# Tuning a nanobody against a GAF domain

The target, a GAF domain from a bacterium of the Terrabacteria group: MSMIAYIGFNFPIKRNEGDVEHEYEVDYVCPDAEHLNIVKQKHFTTPYIFEILQFANPIWELTDYNKAYSPHNYEKSKKNFLDLCHSLKELLPKGDICEIYICWDGEENEDLEVELKINLNDLQIEAIEIYEKCFIRVEN

The starting nanobody: QVQLVESGGGLVQAGGSLRLSCAASGFTISRQQMYWYRQAPGKEREWVAAISMNGGSTEYADSVKGRFTISRDNAKNTVYLQMNSLKPEDTAVYYCYVFRRRDYWGQGTQVTVSA

The two are predicted to dock like this:
Amino acid sequence: MSMIAYIGFNFPIKRNEGDVEHEYEVDYVCPDAEHLNIVKQKHFTTPYIFEILQFANPIWELTDYNKAYSPHNYEKSKKNFLDLCHSLKELLPKGDICEIYICWDGEENEDLEVELKINLNDLQIEAIEIYEKCFIRVEN
Amino acid sequence: QVQLVESGGGLVQAGGSLRLSCAASGFTISRQQMYWYRQAPGKEREWVAAISMNGGSTEYADSVKGRFTISRDNAKNTVYLQMNSLKPEDTAVYYCYVFRRRDYWGQGTQVTVSA
């Protein structure tokens, strides 16, 4: 059983922009169709939904507990979240948004428990905590 | 219905202190990051301080670091801003803020710092 980070956009994104290497590239994959439909219907207003690939130090470990208990891993998760934010700032047109929902695999239809809004131009990174059943509205 | 109500503003001489309170109703703050903003006359609203859901992490605008402290009491559903070493440039309406599906702002409380 694993956690999944879903992300929704108002436009389709290119996977594998092959001719140009971007400094803060983030891996997006197509989610399972059943889970995609649930997330789209229940949590998102954005129509183009992907899964964010995360292997080590995922963004949902960006918590006060890990800051105190596992600070080296916390800093790595913080860096991964900042890299995602920088990538989104390059990708999203000014005034556009994206949406992120984080849950356990199979729990896509459950109600969210935590809500955040972040502004890519004014990020208060030190106060941000990210958990499961966490919805994040990202604004550029 | 979500409401945020600020209190504790007033007139104070430079170097003085004030403590602002933000009482939340219609939701519990325990699962919410909470924020203070301020708006001086003729200026855009600016972020002042943020506090994590559990209160373990805080962040401050550079202009107030070392002088202001944000805190929370989840049992009282209240967020605080302790303002020390106040300067005339801290004169503003101070707003409490939370995001819950949309932006919610309090009505604001006036802080005036005389020279």

The site spans a target strand (E113 to K117) with nearby F135 and R137, the stretch from Q124 to Y131, and the helix residues D64 and K67. The nanobody faces the strand mainly with CDR3 and the rest mainly with CDR2. Numbering is sequential along each chain and follows no antibody scheme. Every structure and every verdict on binding here is computed, not measured.

## 1. Position 59

Q: What does E59->D do in the nanobody's CDR2?

A: The mutant comes out ahead in the prediction and becomes the current lead. Like the glutamate, D59 rests against the target's Q124 and E126 and hydrogen-bonds to the backbone of I125 and E126. The contacts do not explain the gain, though a shorter side chain may have less flexibility to give up.

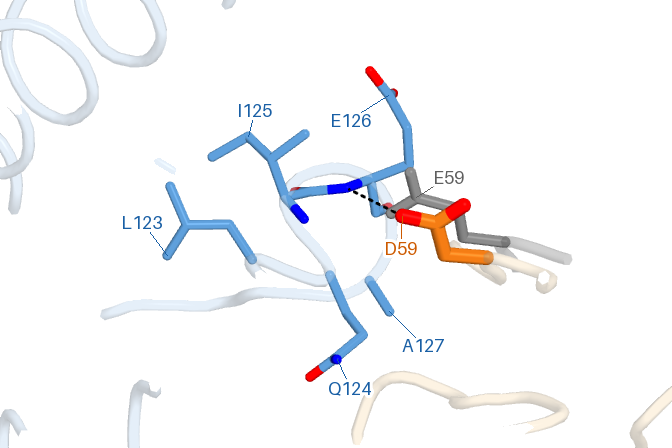
E59->D beside the target's Q124, I125 and E126, with the old side chain gray, the new one orange and target residues blue. Throughout, dashed lines are the polar contacts of just the one model drawn; only those that persist from model to model count as bonds in the text.

## 2. Position 57

Q: How does S57->N, also in CDR2, fare?

A: Predicted affinity decreases, so serine stays. S57 hydrogen-bonds to the target's D64 and K67. Asparagine keeps the K67 bond and touches A127 but loses D64, as does the backbone of the nanobody's G56. The larger amide probably disturbs how the loop sits against the helix.

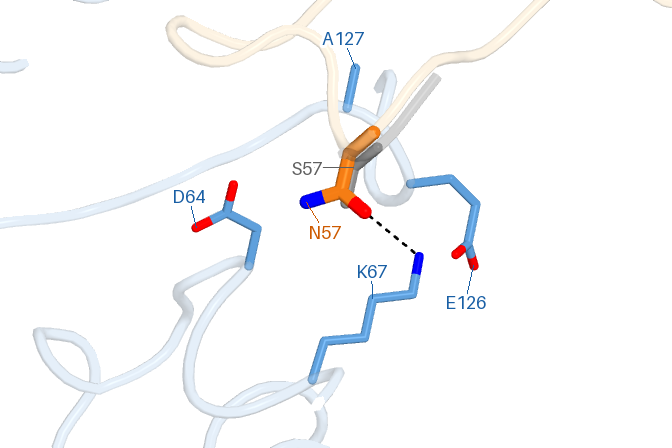
S57->N near the target's D64, K67 and A127.

## 3. Position 59

Q: What follows from D59->S?

A: The mutant falls far behind in the prediction, and D59 is kept. No reliable binding arrangement emerges, so there are no new contacts to read. Serine may lack the reach and charge with which either acid engages the target backbone at I125 and E126.

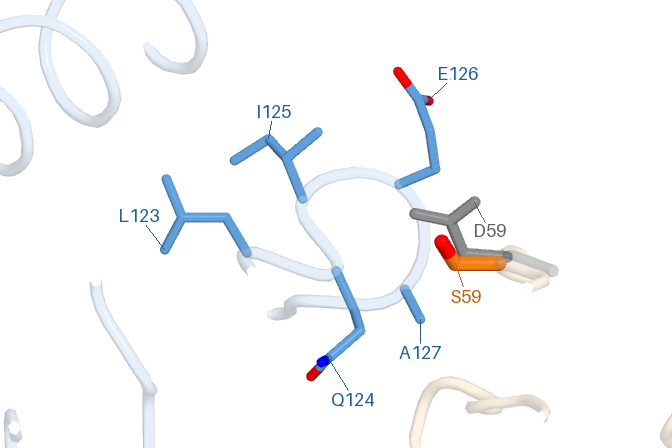
D59->S beside the target's Q124, I125 and E126.

## 4. Position 99

Q: What happens with F99->I in CDR3?

A: It is predicted to be very harmful and is dropped. F99 lies against the target's E115, L116, K117, F135 and R137, whereas the mutant cannot be placed with confidence. A flat ring plausibly covers this surface, which includes the long stems of charged side chains, better than a branched chain does.

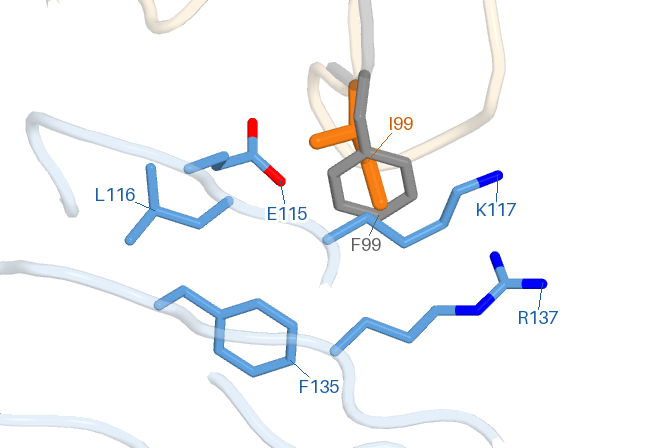
F99->I among the target's E115, L116, K117, F135 and R137.

## 5. Positions 99 and 100

Q: How do F99->W and R100->K perform together in CDR3?

A: Predicted affinity increases, and both enter the current lead. W99 meets the same target residues as phenylalanine, with a broader ring. K100 forms a salt bridge with the target's E115, which arginine only grazed. Elsewhere, the nanobody's N54 gains a hydrogen bond to E129 and its Q33 loses touch with I128. Neither mutation can be credited alone.

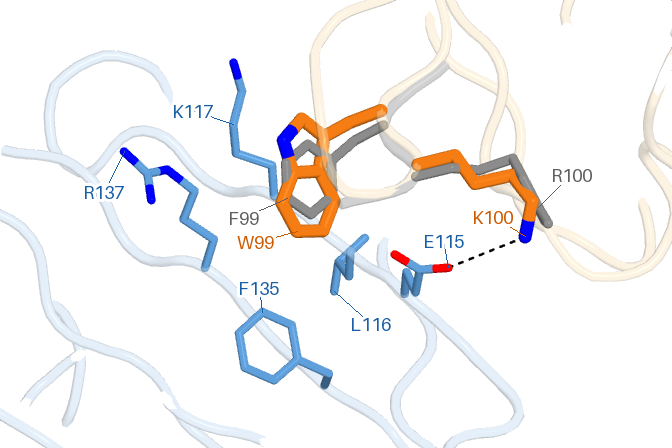
F99->W and R100->K with the target's E115, K117, F135 and R137.

## 6. Position 103

Q: What is the effect of D103->Y in CDR3?

A: Predicted affinity drops sharply, and the current lead stands. D103 makes a salt bridge with the target's K117; the mutant yields no trustworthy complex. The bulky ring, the lost charge or both could be responsible.

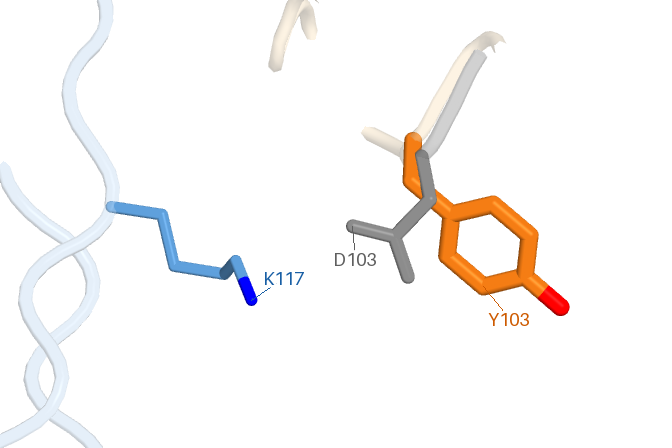
D103->Y next to the target's K117.

## 7. Position 57

Q: Where does S57->Q leave the design?

A: Far behind in the prediction, so it is discarded. Glutamine touches the target's D64, K67, A127 and E129 and hydrogen-bonds to Y74 and the I128 backbone. Yet serine's bonds to D64 and K67 vanish, as do those from the nanobody's S52 to D64 and N54 to E129. The new contacts apparently cannot replace that network.

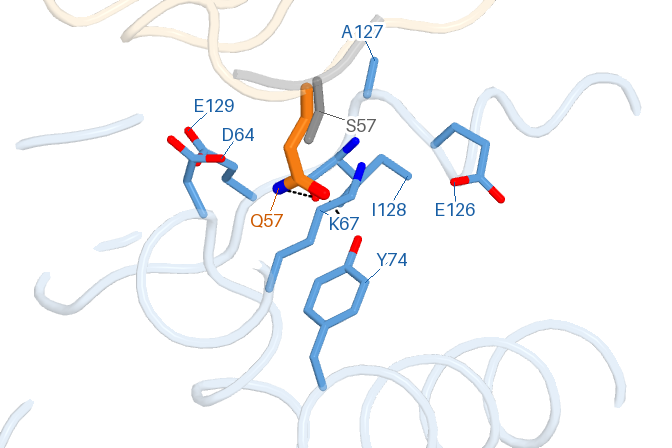
S57->Q among the target's D64, K67, Y74, I128 and E129.

## 8. Position 58

Q: What does T58->A do in CDR2?

A: It is predicted to be helpful and joins the current lead. Both residues only skim the target's E126 and A127, but the neighbors shift. The nanobody's S52 takes over contact with A127 from S57, M53 reaches L116, and the N54 backbone bonds to E129. The benefit may therefore be indirect, through how the loop settles.

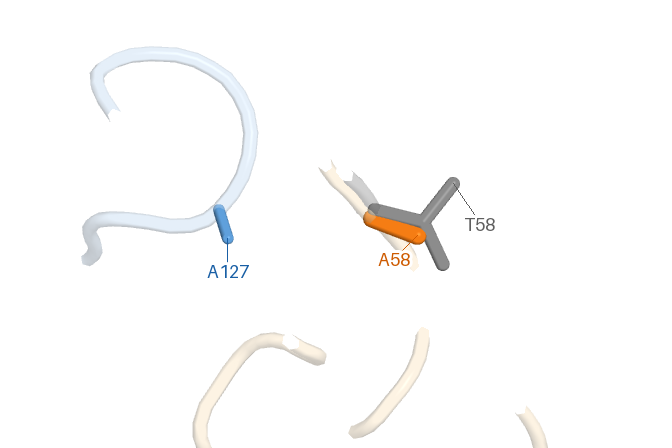
T58->A near the target's A127.

## 9. Positions 59 and 99

Q: What comes of pairing D59->E with W99->D?

A: The pair is predicted to be very harmful, and neither is kept. The model finds no convincing placement. Glutamate at 59 was workable in the starting design, so suspicion falls on D99, which replaces a large ring with a small acid near the target's E115. This mutant alone cannot separate the two.

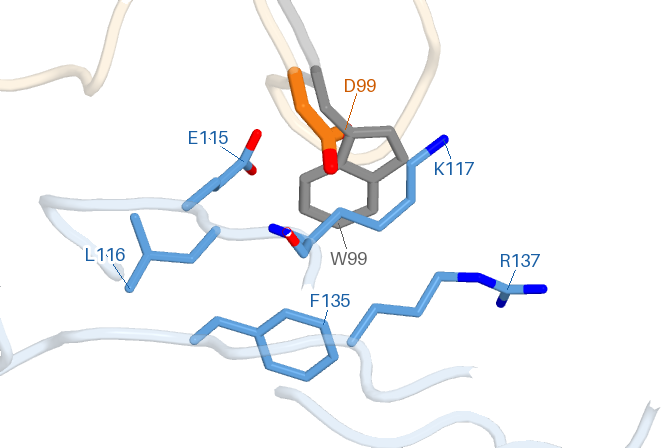
W99->D among the target's E115, L116, K117, F135 and R137.

## 10. Position 57

Q: How does S57->D compare with the current lead?

A: It comes out far behind in the prediction and is set aside. Aspartate gains a salt bridge with the target's K67 but sits close to the acidic D64 and E129. The nanobody's S52 switches its bond from D64 to E129, and G56 also releases D64. Repulsion and the disrupted network probably outweigh the new charge pair.

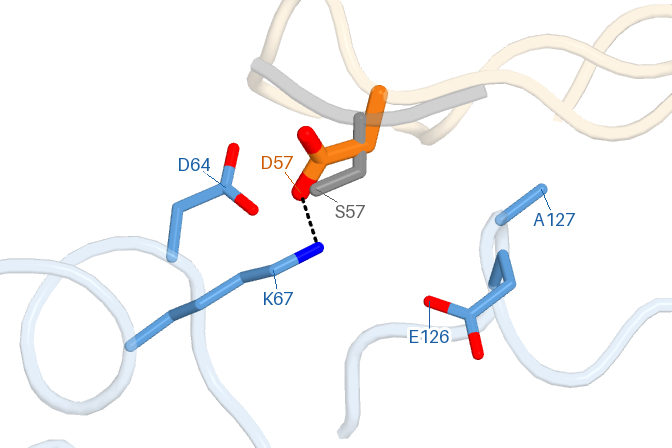
S57->D beside the target's D64 and K67.

## 11. Position 54

Q: What does N54->S change in CDR2?

A: Predicted affinity increases, making this the current lead. N54 holds the target's E129 through its backbone. Serine retains that bond, nestles against D64 and adds side-chain hydrogen bonds to D64 and E129. A small hydroxyl donor seems well suited to a spot between carboxylates.

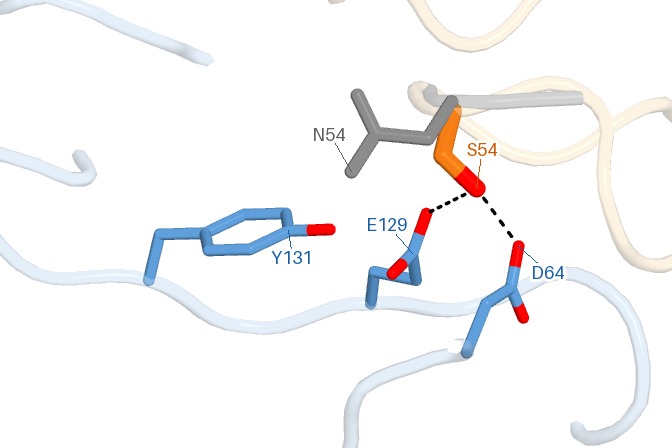
N54->S near the target's D64, E129 and Y131.

## 12. Position 54

Q: And S54->D?

A: The mutation is predicted to be harmful, so S54 remains. Aspartate keeps the backbone bond to the target's E129 and gains a bond to Y131, but loses the hydroxyl's bonds to D64 and E129. It also puts negative charge beside those acids, a likely cost.

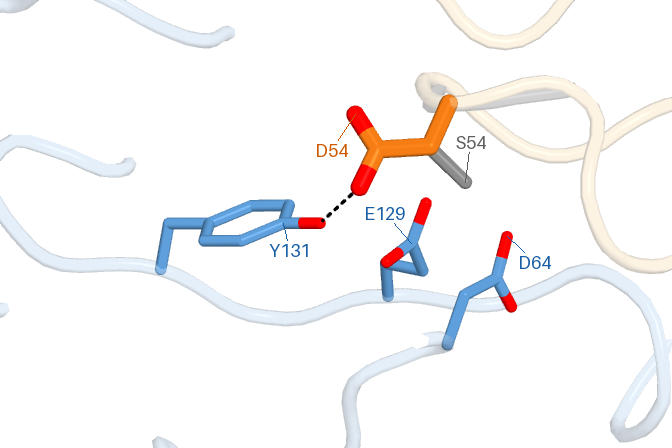
S54->D near the target's D64, E129 and Y131.

## 13. Positions 33 and 99

Q: How does Q33->P in CDR1 fare alongside W99->Y?

A: The mutant comes out behind in the prediction and is not carried forward. Q33 touches the target's A127, while proline merely brushes E115 and L116. Tyrosine keeps most of tryptophan's partners but misses F135, and the nanobody's M53 trades L116 for E129. Thinner nonpolar contact may be the cause, with either mutation contributing.

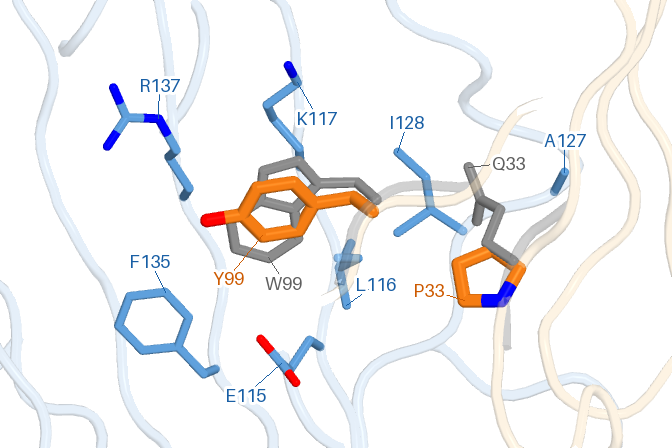
Q33->P and W99->Y with the target's E115, L116, A127 and F135.

## 14. Position 59

Q: What does D59->E do on its own?

A: Predicted affinity decreases, and D59 stays. Both acids again touch the target's Q124 and E126 and bond to the same backbone, so the contacts offer no explanation. The result agrees with mutant 1, and its smaller loss suggests that W99->D drove much of the fall in mutant 9.

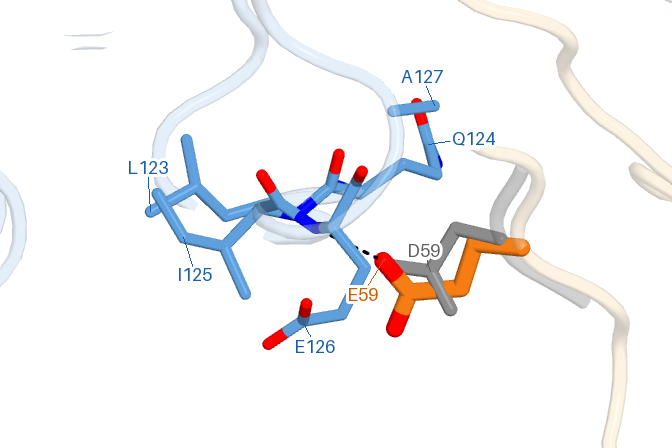
D59->E beside the target's Q124, I125 and E126.

## 15. Position 99

Q: What is the result of W99->I?

A: Predicted affinity falls steeply, so tryptophan is retained. Isoleucine touches the target's E115, L116 and R137 but no longer K117 or F135. The nanobody's K100 loses its salt bridge to E115, and Q33 leaves A127. New contacts from its Y97 to K117 and D103 to R137 do not compensate. As in mutant 4, a broad ring appears to matter.

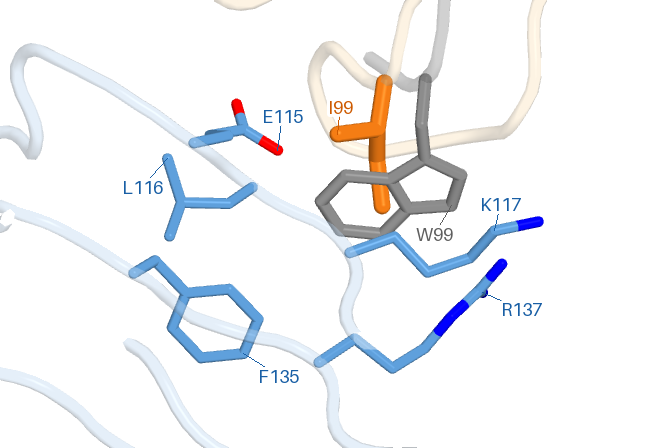
W99->I among the target's E115, L116, K117, F135 and R137.

## 16. Position 57

Q: How does S57->M turn out?

A: It is predicted to be harmful and is left out. Methionine spreads across the target's D64, K67, Y74, E126, A127 and E129 but makes none of serine's hydrogen bonds. The nanobody's S52 and S54 also lose their bonds to D64. Wider contact seems a poor trade for satisfying these charged groups.

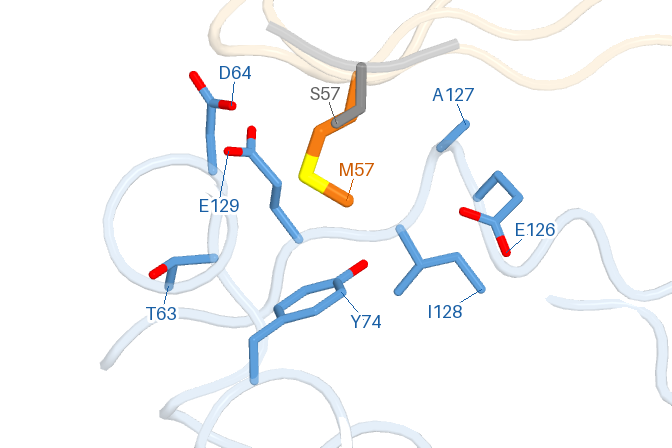
S57->M among the target's D64, Y74, E126, A127 and E129.

## 17. Positions 101 and 103

Q: What do R101->G and D103->N do together in CDR3?

A: The pair is predicted to be harmless but no real gain, so the current lead is unchanged. Glycine gives up arginine's salt bridge with the target's E115 and its contact with F135, yet keeps the backbone bond to E115. N103 holds K117 by a hydrogen bond in place of a salt bridge. These charges seem dispensable as a pair, hinting that bulk was the trouble with Y103.

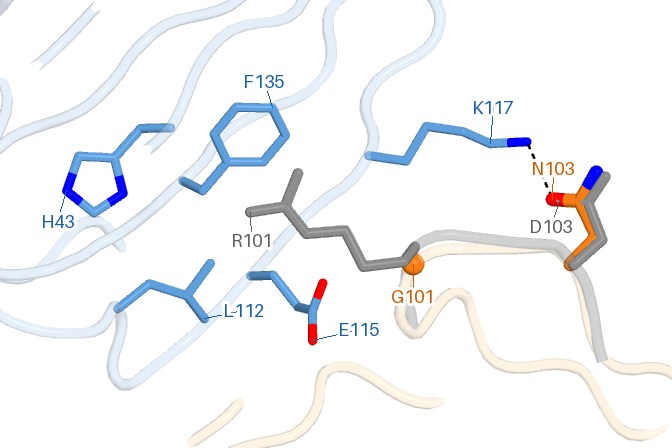
R101->G and D103->N near the target's E115, K117 and F135.

## 18. Positions 54 and 57

Q: What happens when S54->R accompanies S57->T?

A: The mutant lands far behind in the prediction, and both serines stay. R54 keeps the backbone bond to the target's E129 and engages Y131, but loses the side-chain bonds to D64 and E129 and forms no salt bridge. T57 bonds to D64 and the E126 backbone, but only touches K67. Extra bulk may upset the network, though neither mutation can be singled out.

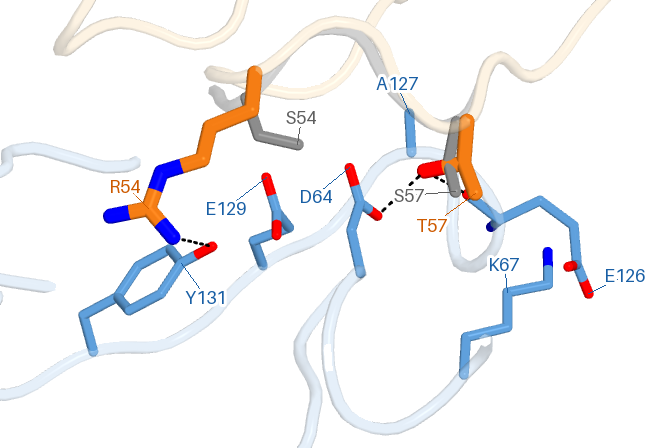
S54->R and S57->T with the target's D64, K67, E126, E129 and Y131.

## The resulting design

The best design is mutant 11, which carries N54->S, T58->A, E59->D, F99->W and R100->K. It comes out far ahead of the start in the prediction, with a confidently modelled interface.

Its sequence: QVQLVESGGGLVQAGGSLRLSCAASGFTISRQQMYWYRQAPGKEREWVAAISMSGGSADYADSVKGRFTISRDNAKNTVYLQMNSLKPEDTAVYYCYVWKRRDYWGQGTQVTVSA

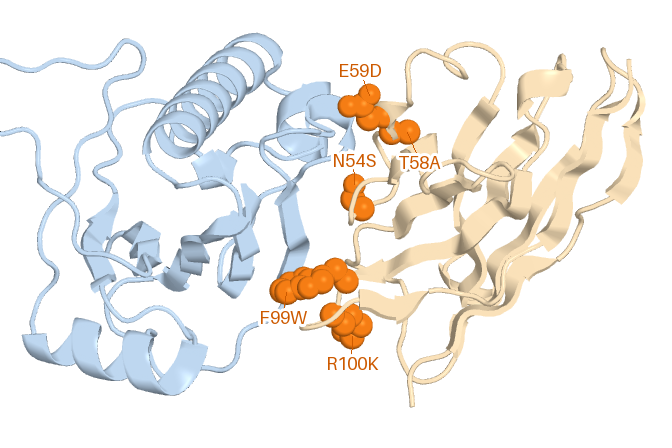
The whole final complex, with the target pale blue, the nanobody pale orange and side chains that differ from the start as orange spheres.

## What this target wants

Around the target's D64, K67 and E129, the predictions favor small hydroxyl side chains. Serines at nanobody positions 54 and 57 build a hydrogen-bond network there with S52 and the G56 backbone. Aspartate is disfavored at both, and every larger residue tried at 57 falls behind, even when it touches more of the target.

Against the target backbone at I125 and E126, the predictions favor aspartate at nanobody position 59, with glutamate second and serine far behind. Alanine is preferred to threonine at neighboring position 58.

On the target surface from E115 to K117, with F135 and R137, they favor a large aromatic at nanobody position 99, with tryptophan and K100 the best combination tried. Isoleucine, and probably aspartate, should be avoided at 99. The salt bridges from nanobody positions 101 and 103 look optional when removed together, but the predictions favor keeping 103 small and polar, and strongly disfavor tyrosine there.